# A nanobody against an amino acid-binding protein

The target was an amino acid-binding protein from Bacillota.

Target sequence: MMKQLSVFAENKKGAINDITKELADANINLYALLTNDSSAFAIVRMIVSDTEKAQEILKKQYLTHLDSVLAVRVSNEVGSLNRLLEDVKECNINIDYLYTTFGWDTPQPIMLIHCEEEEELEISLKNKGYDLM

Starting nanobody, numbered sequentially along the chain like the target: QVQLQESGGGLVQAGDSLRLSCAASGRSISNDIMGWFRQAPGKEREFVAASYDDEYVADSVKGRFTISRNNAKNTVYLQMNSLKPEDTAVYYCVAVDVFLPRLGSPDGKQDYWGQGTQVTVSS

The two are predicted to dock like this:
Amino acid sequence: MMKQLSVFAENKKGAINDITKELADANINLYALLTNDSSAFAIVRMIVSDTEKAQEILKKQYLTHLDSVLAVRVSNEVGSLNRLLEDVKECNINIDYLYTTFGWDTPQPIMLIHCEEEEELEISLKNKGYDLM
Amino acid sequence: QVQLQESGGGLVQAGDSLRLSCAASGRSISNDIMGWFRQAPGKEREFVAASYDDEYVADSVKGRFTISRNNAKNTVYLQMNSLKPEDTAVYYCVAVDVFLPRLGSPDGKQDYWGQGTQVTVSS
Repeated sequence: MMKQLSVFAENKKGAINDITKELADANINLYALLTNDSSAFAIVRMIVSDTEKAQEILKKQYLTHLDSVLAVRVSNEVGSLNRLLEDVKECNINIDYLYTTFGWDTPQPIMLIHCEEEEELEISLKNKGYDLM
Repeated sequence: QVQLQESGGGLVQAGDSLRLSCAASGRSISNDIMGWFRQAPGKEREFVAASYDDEYVADSVKGRFTISRNNAKNTVYLQMNSLKPEDTAVYYCVAVDVFLPRLGSPDGKQDYWGQGTQVTVSS
């Protein structure tokens, strides 16, 4: 399980620039990013080098939320994501969302998965031999 | 069908207090960011307050307005104290699913907005 920081900023031009500048000024590295917009908010989900410090800084200006996500290293081969998703389907677990990054320490793809049954899915994927972070 | 219904607006004098309510139906607000926005005539809609794990209010109303929620009643509130004529606006409630985007959800992203309630503050 990895910690994910979600930031909810008023949906105005430059919101992402402002958030990333705050992190850069605090010497916090950004490892993975997923952004979405609603009509009310820009929703920015991040994996960072220091999650608690990032939250303490950003919560002064934004709503924030800490959550956990599964981080699964997969081989960089054709079909690796599909095989992972088939194994998740066998667990009968619905994925809320997923996103990817490349490892900041290795060249392997990392799949970041959010679902309600994260602990159950983590155990199942470990039993199937996946490399979980 | 998700619906948000604001209430509690009206005409008041400067210095008065009002409490706005927003009752949600059709979904639980437990995992939603609940927010208040306002729009004065001829101006763009502006952020007022939002609630999720914490509460956050715009600088222009800090110290005067408080947002709160009751998840069991599926309702969010805006307590407005020390009202000023510049607070005159239509106030809108919004609900945003904190887990957007969702795979398998119809058409993805949904903010749910109320119809608004008028607050008028006279001198």

All structures and binding outcomes described here were predicted by computation, and none was measured.

## CDR2 and the target's L63 and H65

The first step was A50Y, at a CDR2 alanine that lay against the target's L63. The mutant was predicted to bind much more weakly, and the parent sequence was kept. The tyrosine reached the target's F41, while the binder's framework residues F37 and F47 both lost contact with it. The large ring probably displaced packing that the alanine had left room for.

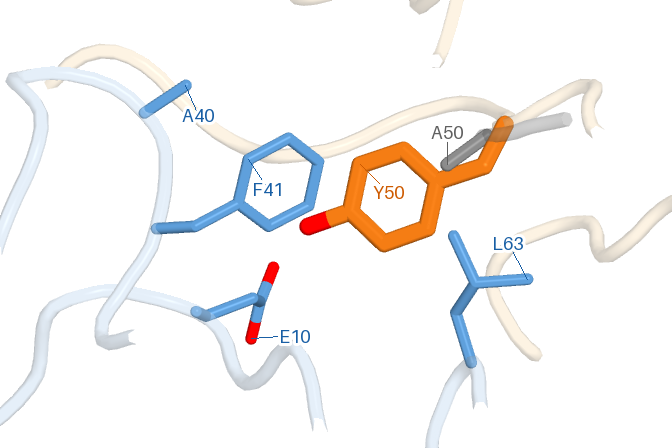
The binder's A50Y is shown near the target's E10, A40, F41 and L63, with the old side chain gray, the new one orange and target residues blue. Only one of the repeated predictions is pictured each time, with dashes for its possible hydrogen bonds; the text follows the consensus of the predictions, so the two can differ.

The second step paired D53L with L100R. D53 had packed against and hydrogen-bonded to the target's H65, and L100, in CDR3, had bonded through its backbone to the target's R45. The pair was computed to be unfavorable and was dropped. L53 found no steady partner, and R100 only grazed the target's D96. The binder's Y52 took up a hydrogen bond to H65, but this apparently did not offset the lost bonds. Either mutation could have been responsible.

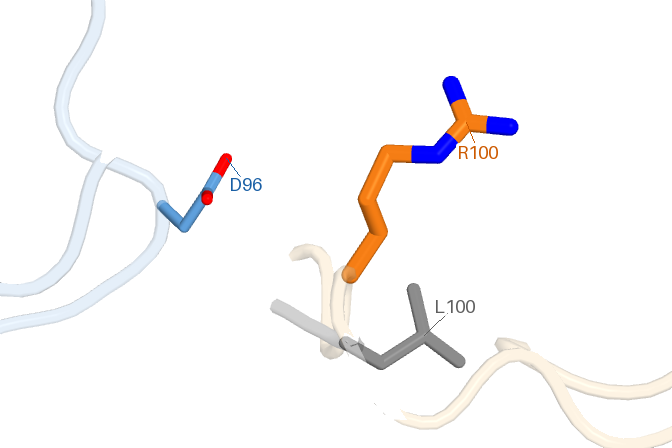
L100R is shown near the target's D96, with the old binder laid onto the new pose.

## CDR3 and the target's D96 and E116

Next came F99N, replacing a ring that rested on the target's H114. This variant was predicted to bind more tightly and became the parent sequence. N99 touched the target's D96 as well as H114, and the binder's R102 added a salt bridge to E116 alongside its existing one to D96. A smaller, polar side chain may have let the loop settle closer to this acidic patch.

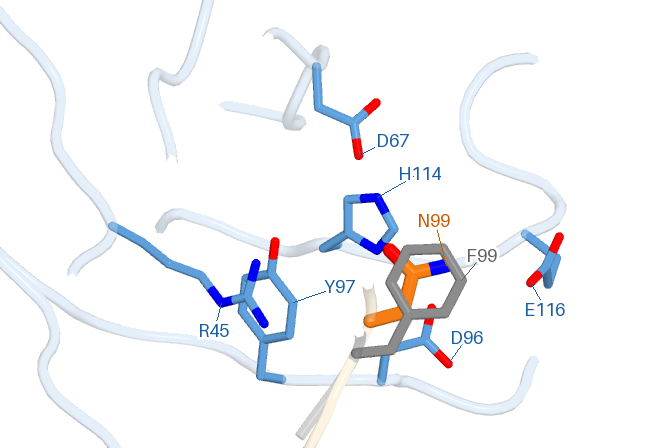
F99N is shown with the target's R45, D67, D96, Y97, H114 and E116.

R102M then replaced the arginine that bridged the target's D96 and E116. The mutation was computed to be unfavorable and was not retained. Methionine lay against the target's Y97 but could form no salt bridges, and the backbone hydrogen bond between the binder's L103 and D96 also disappeared. Its nonpolar contact seemed too little to repay those losses.

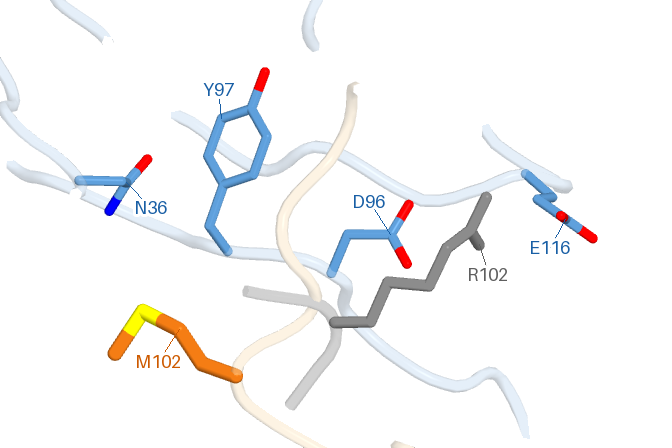
R102M is shown with the target's N36, D96, Y97 and E116.

The fifth step replaced the same arginine through R102P, together with D54T at a residue that only brushed the target's K59 and L63. Predicted binding was essentially unchanged, so the parent sequence stood. T54 remained peripheral. P102 gave up the salt bridges and L103 its backbone bond, but the proline nestled against the target's L34, N36 and Y97. Broader packing or a stiffer loop may have compensated in a way methionine could not, although a contribution from D54T could not be excluded.

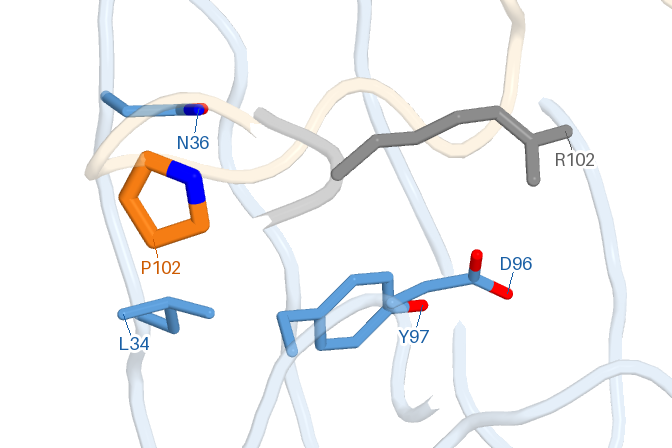
R102P is shown with the target's L34, N36, D96 and Y97, with the old binder laid onto the new pose.

## Side chains facing the target's H65 and I43

The sixth step combined Y52F and L100F. In the parent sequence, Y52 rested on the target's H65, while L100 touched I43 and made its backbone bond to R45. Together the mutations were computed to be favorable, and both were carried forward. F52 still met H65, F100 kept the leucine's interactions while extending to the target's S38, and the binder's A50 now touched F41. The broader surface of F100 offered a plausible explanation, but neither mutation was tested alone.

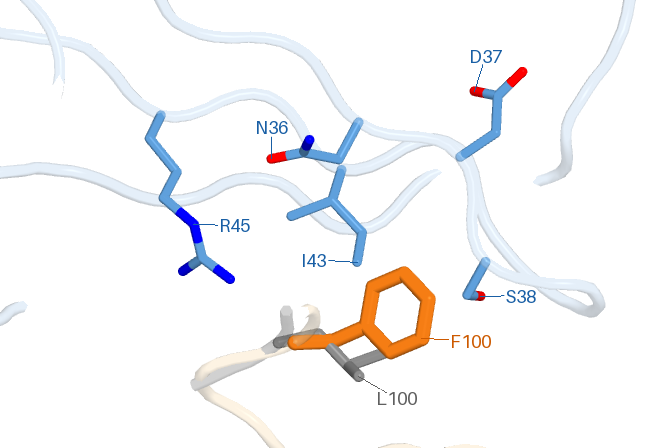
L100F is shown with the target's N36, D37, S38, I43 and R45.

F52Y and D53G followed, altering the ring that lay on the target's H65 and the aspartate that hydrogen-bonded to it. The resulting nanobody was predicted to bind more weakly and was set aside. Y52 preserved the ring contact, whereas G53 had no lasting contact with the target. As in the second step, removing D53 accompanied a decline, which suggested that its hydrogen bond mattered, though a second mutation was present each time.

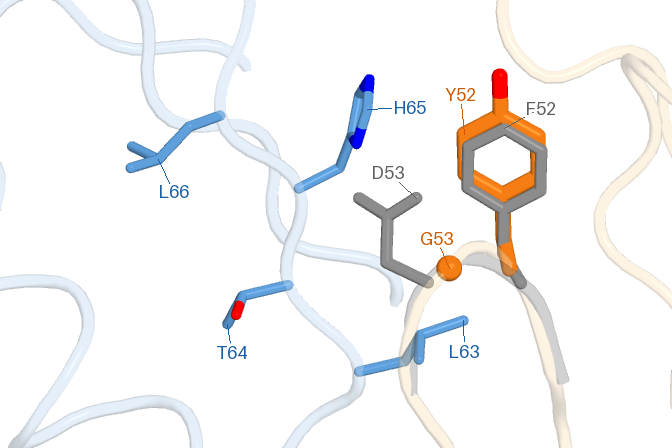
F52Y and D53G are shown with the target's L63, T64, H65 and L66.

In the eighth step, F100E and P101Y changed adjacent CDR3 residues. F100 had covered the target's S38 and I43 and bonded to R45, and P101 had leaned on N36. The combination was computed to be strongly unfavorable, leaving the parent sequence in place. E100 hydrogen-bonded to N36 but lost all the phenylalanine's interactions, and Y101 merely skimmed the target's D96 and Y97. A carboxylate probably suited the nonpolar I43 poorly, and losing proline may also have loosened the loop.

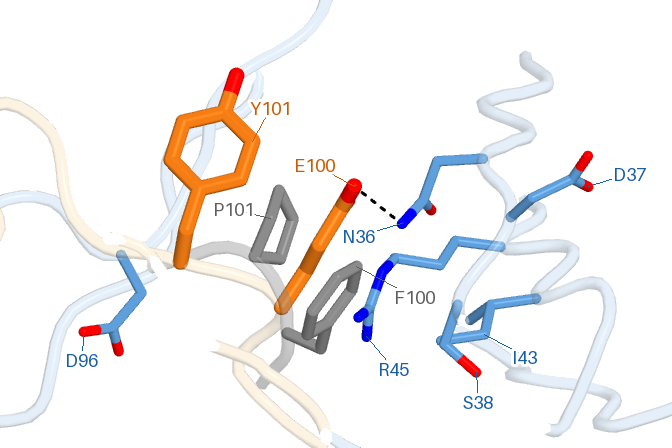
F100E and P101Y are shown with the target's N36, D37, S38, I43, R45 and D96.

## The edge near the target's Q61

The ninth step introduced Y56M and S105V. Y56 had packed against the target's Q61 and hydrogen-bonded to its backbone, while S105 had no steady partner on the target. The double mutant was predicted to bind more tightly and became the parent sequence. M56 gave up the hydrogen bond but lay along Q61 and Y62, and the binder's F52 gained contact with L63. V105 stayed clear of the target. Flexible methionine may have fitted this edge better, but an indirect effect of the valine remained possible.

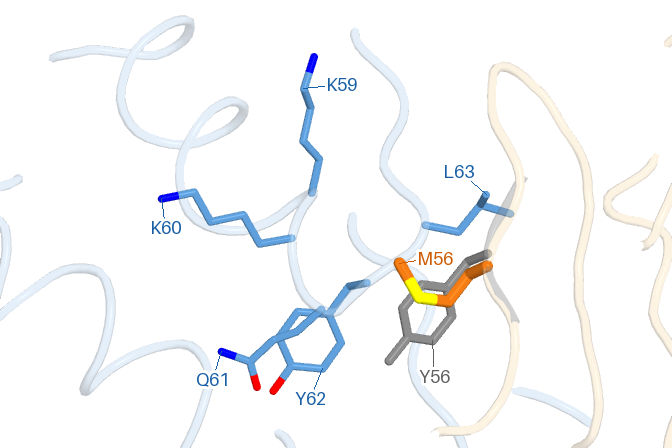
Y56M is shown with the target's K59, K60, Q61, Y62 and L63.

## Around the target's A40, F41 and L63

V94L and P101L came next, at CDR3 residues that touched the target's A40 and N36, respectively. The pair was computed to be strongly unfavorable and was discarded. L94 met the target's F41 instead of A40, and L101 touched N36 and Y97. Meanwhile the binder's F37 lost F41, and its F47 lost a backbone hydrogen bond to E10. Crowding near F41, the loss of proline's rigidity, or both could have accounted for the decline.

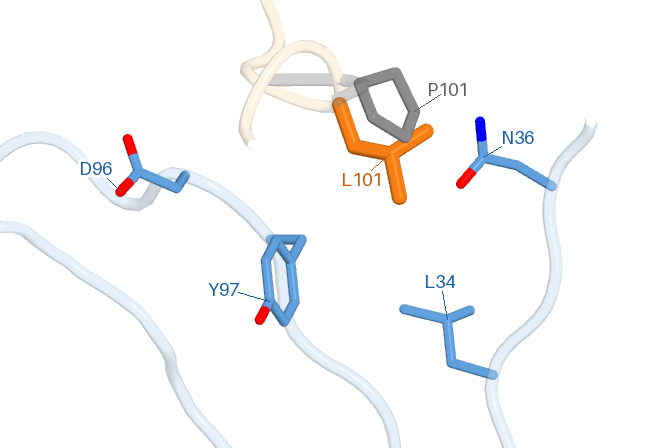
P101L is shown with the target's L34, N36, D96 and Y97.

The eleventh step, I33E, changed a CDR1 isoleucine that sat against the target's F8, F41 and L63. This mutant was predicted to bind much more weakly and was not kept. Glutamate still reached F8 and L63 but no longer F41. Besides fitting less well, it probably paid a penalty for burying its charge among nonpolar side chains.

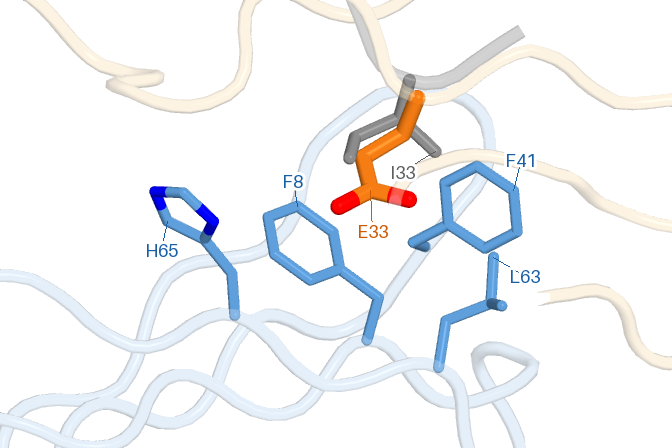
I33E is shown with the target's F8, F41, L63 and H65.

E55D shortened a CDR2 side chain that had only fleeting contact with the target's L63. The mutation was computed to be about neutral, and the parent sequence was retained. D55 was just as marginal, and the binder's F52 slipped off L63 at no evident cost. Keeping the same charge at a peripheral position apparently disturbed little.

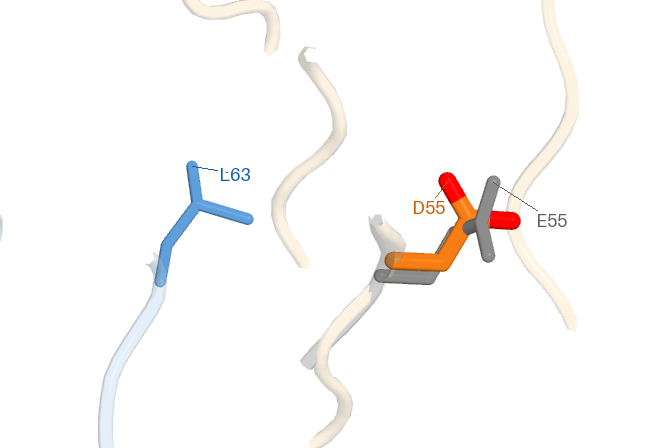
E55D is shown beside the target's L63.

The thirteenth step joined S51F, at a serine that scarcely reached the target's L63, with V94A, at the valine resting on A40. Predicted binding stayed about level, and neither mutation was adopted. F51 hardly engaged L63, and A94 drew back from A40. The binder's F47 lost its contacts with the target's E10 backbone and F41, while M56 gained L63. The contacts did not clearly explain why these losses were tolerated.

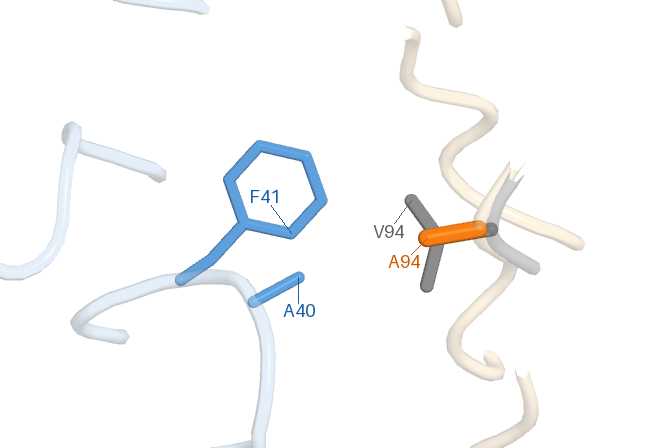
V94A is shown with the target's A40 and F41.

## CDR3 beside the target's D96 and N36

N99Y and P101G replaced the asparagine lying against the target's D96 and the proline lying against N36. The variant was predicted to bind much more weakly, so the parent sequence remained. Y99 left D96, hydrogen-bonded to the target's D67 and packed against Y97 and H114. G101 barely reached D96, and the binder's V96 and V98 lost contact with S38 and H65, respectively. A bulky ring and a flexible glycine probably rearranged the loop, at a cost that the new contacts did not cover.

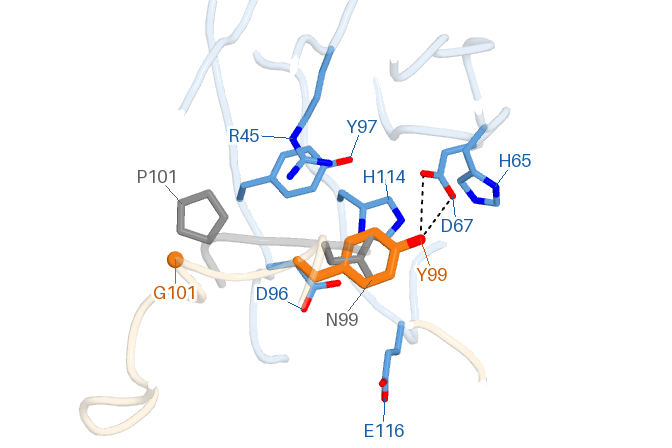
N99Y and P101G are shown with the target's R45, H65, D67, D96, Y97, H114 and E116.

## CDR1 against the target's F8 and F41

I33Y placed an aromatic ring where isoleucine met the target's F8, F41 and L63. It was computed to be strongly unfavorable and was not carried forward. Like glutamate, tyrosine kept F8 and L63 but lost F41, and the binder's F47 also lost its backbone bond to the target's E10. The two substitutions together suggested that this site needed a compact, nonpolar shape able to reach F41.

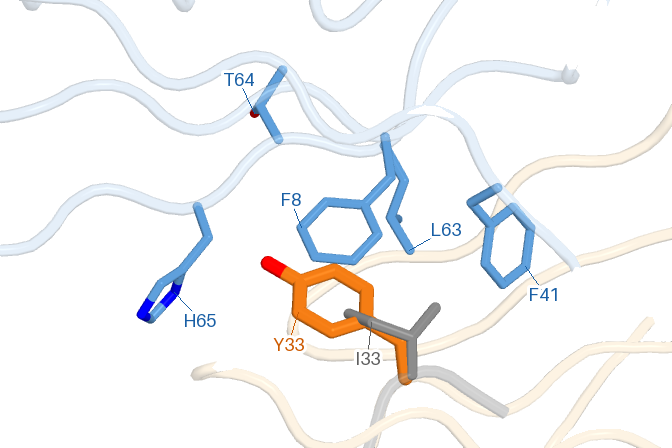
I33Y is shown with the target's F8, F41, L63, T64 and H65.

## What the target asked of a binder

The best design was the parent sequence established in the ninth step, carrying Y52F, Y56M, F99N, L100F and S105V. It was predicted to bind much more tightly than the starting nanobody, and its interface was modelled with confidence.

Final sequence: QVQLQESGGGLVQAGDSLRLSCAASGRSISNDIMGWFRQAPGKEREFVAASFDDEMVADSVKGRFTISRNNAKNTVYLQMNSLKPEDTAVYYCVAVDVNFPRLGVPDGKQDYWGQGTQVTVSS

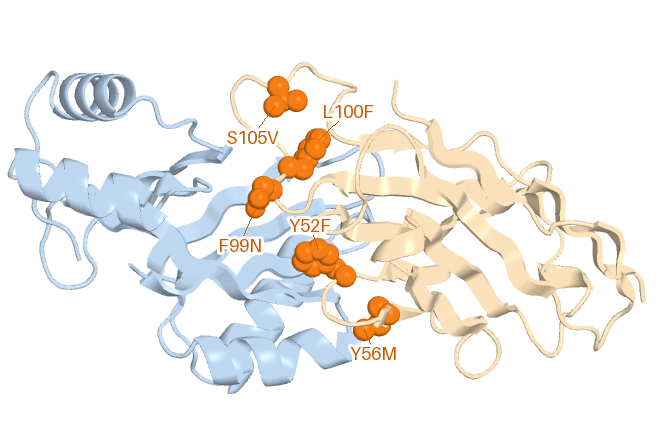
The final complex is shown with the target pale blue, the binder pale orange and the side chains that differ from the start as orange spheres.

The predictions favored close nonpolar packing around the target's F41, supplied by the binder's I33, F37, F47, V96 and a small A50. In CDR2 they favored F52 against the target's L63 and H65, D53 as a hydrogen-bonding partner for H65, and M56 along Q61 and Y62. The binder's D111 and W113 hydrogen-bonded to the target's S39, but were never varied.

In CDR3, the predictions favored a small polar residue at 99 beside the target's D96, and phenylalanine at 100 over I43 with its backbone bonded to R45. R102 suited the target's D96 and E116, although proline was tolerated there alongside D54T. Support for the residues at 52, 53, 56, 100 and 105 came only from paired mutations.

The clearest things to avoid were charge or aromatic bulk at binder position 33 and a large ring at 50. Charged residues at 100 and replacements of P101 also called for caution: every variant carrying one was predicted to bind more weakly, though each contained another mutation as well.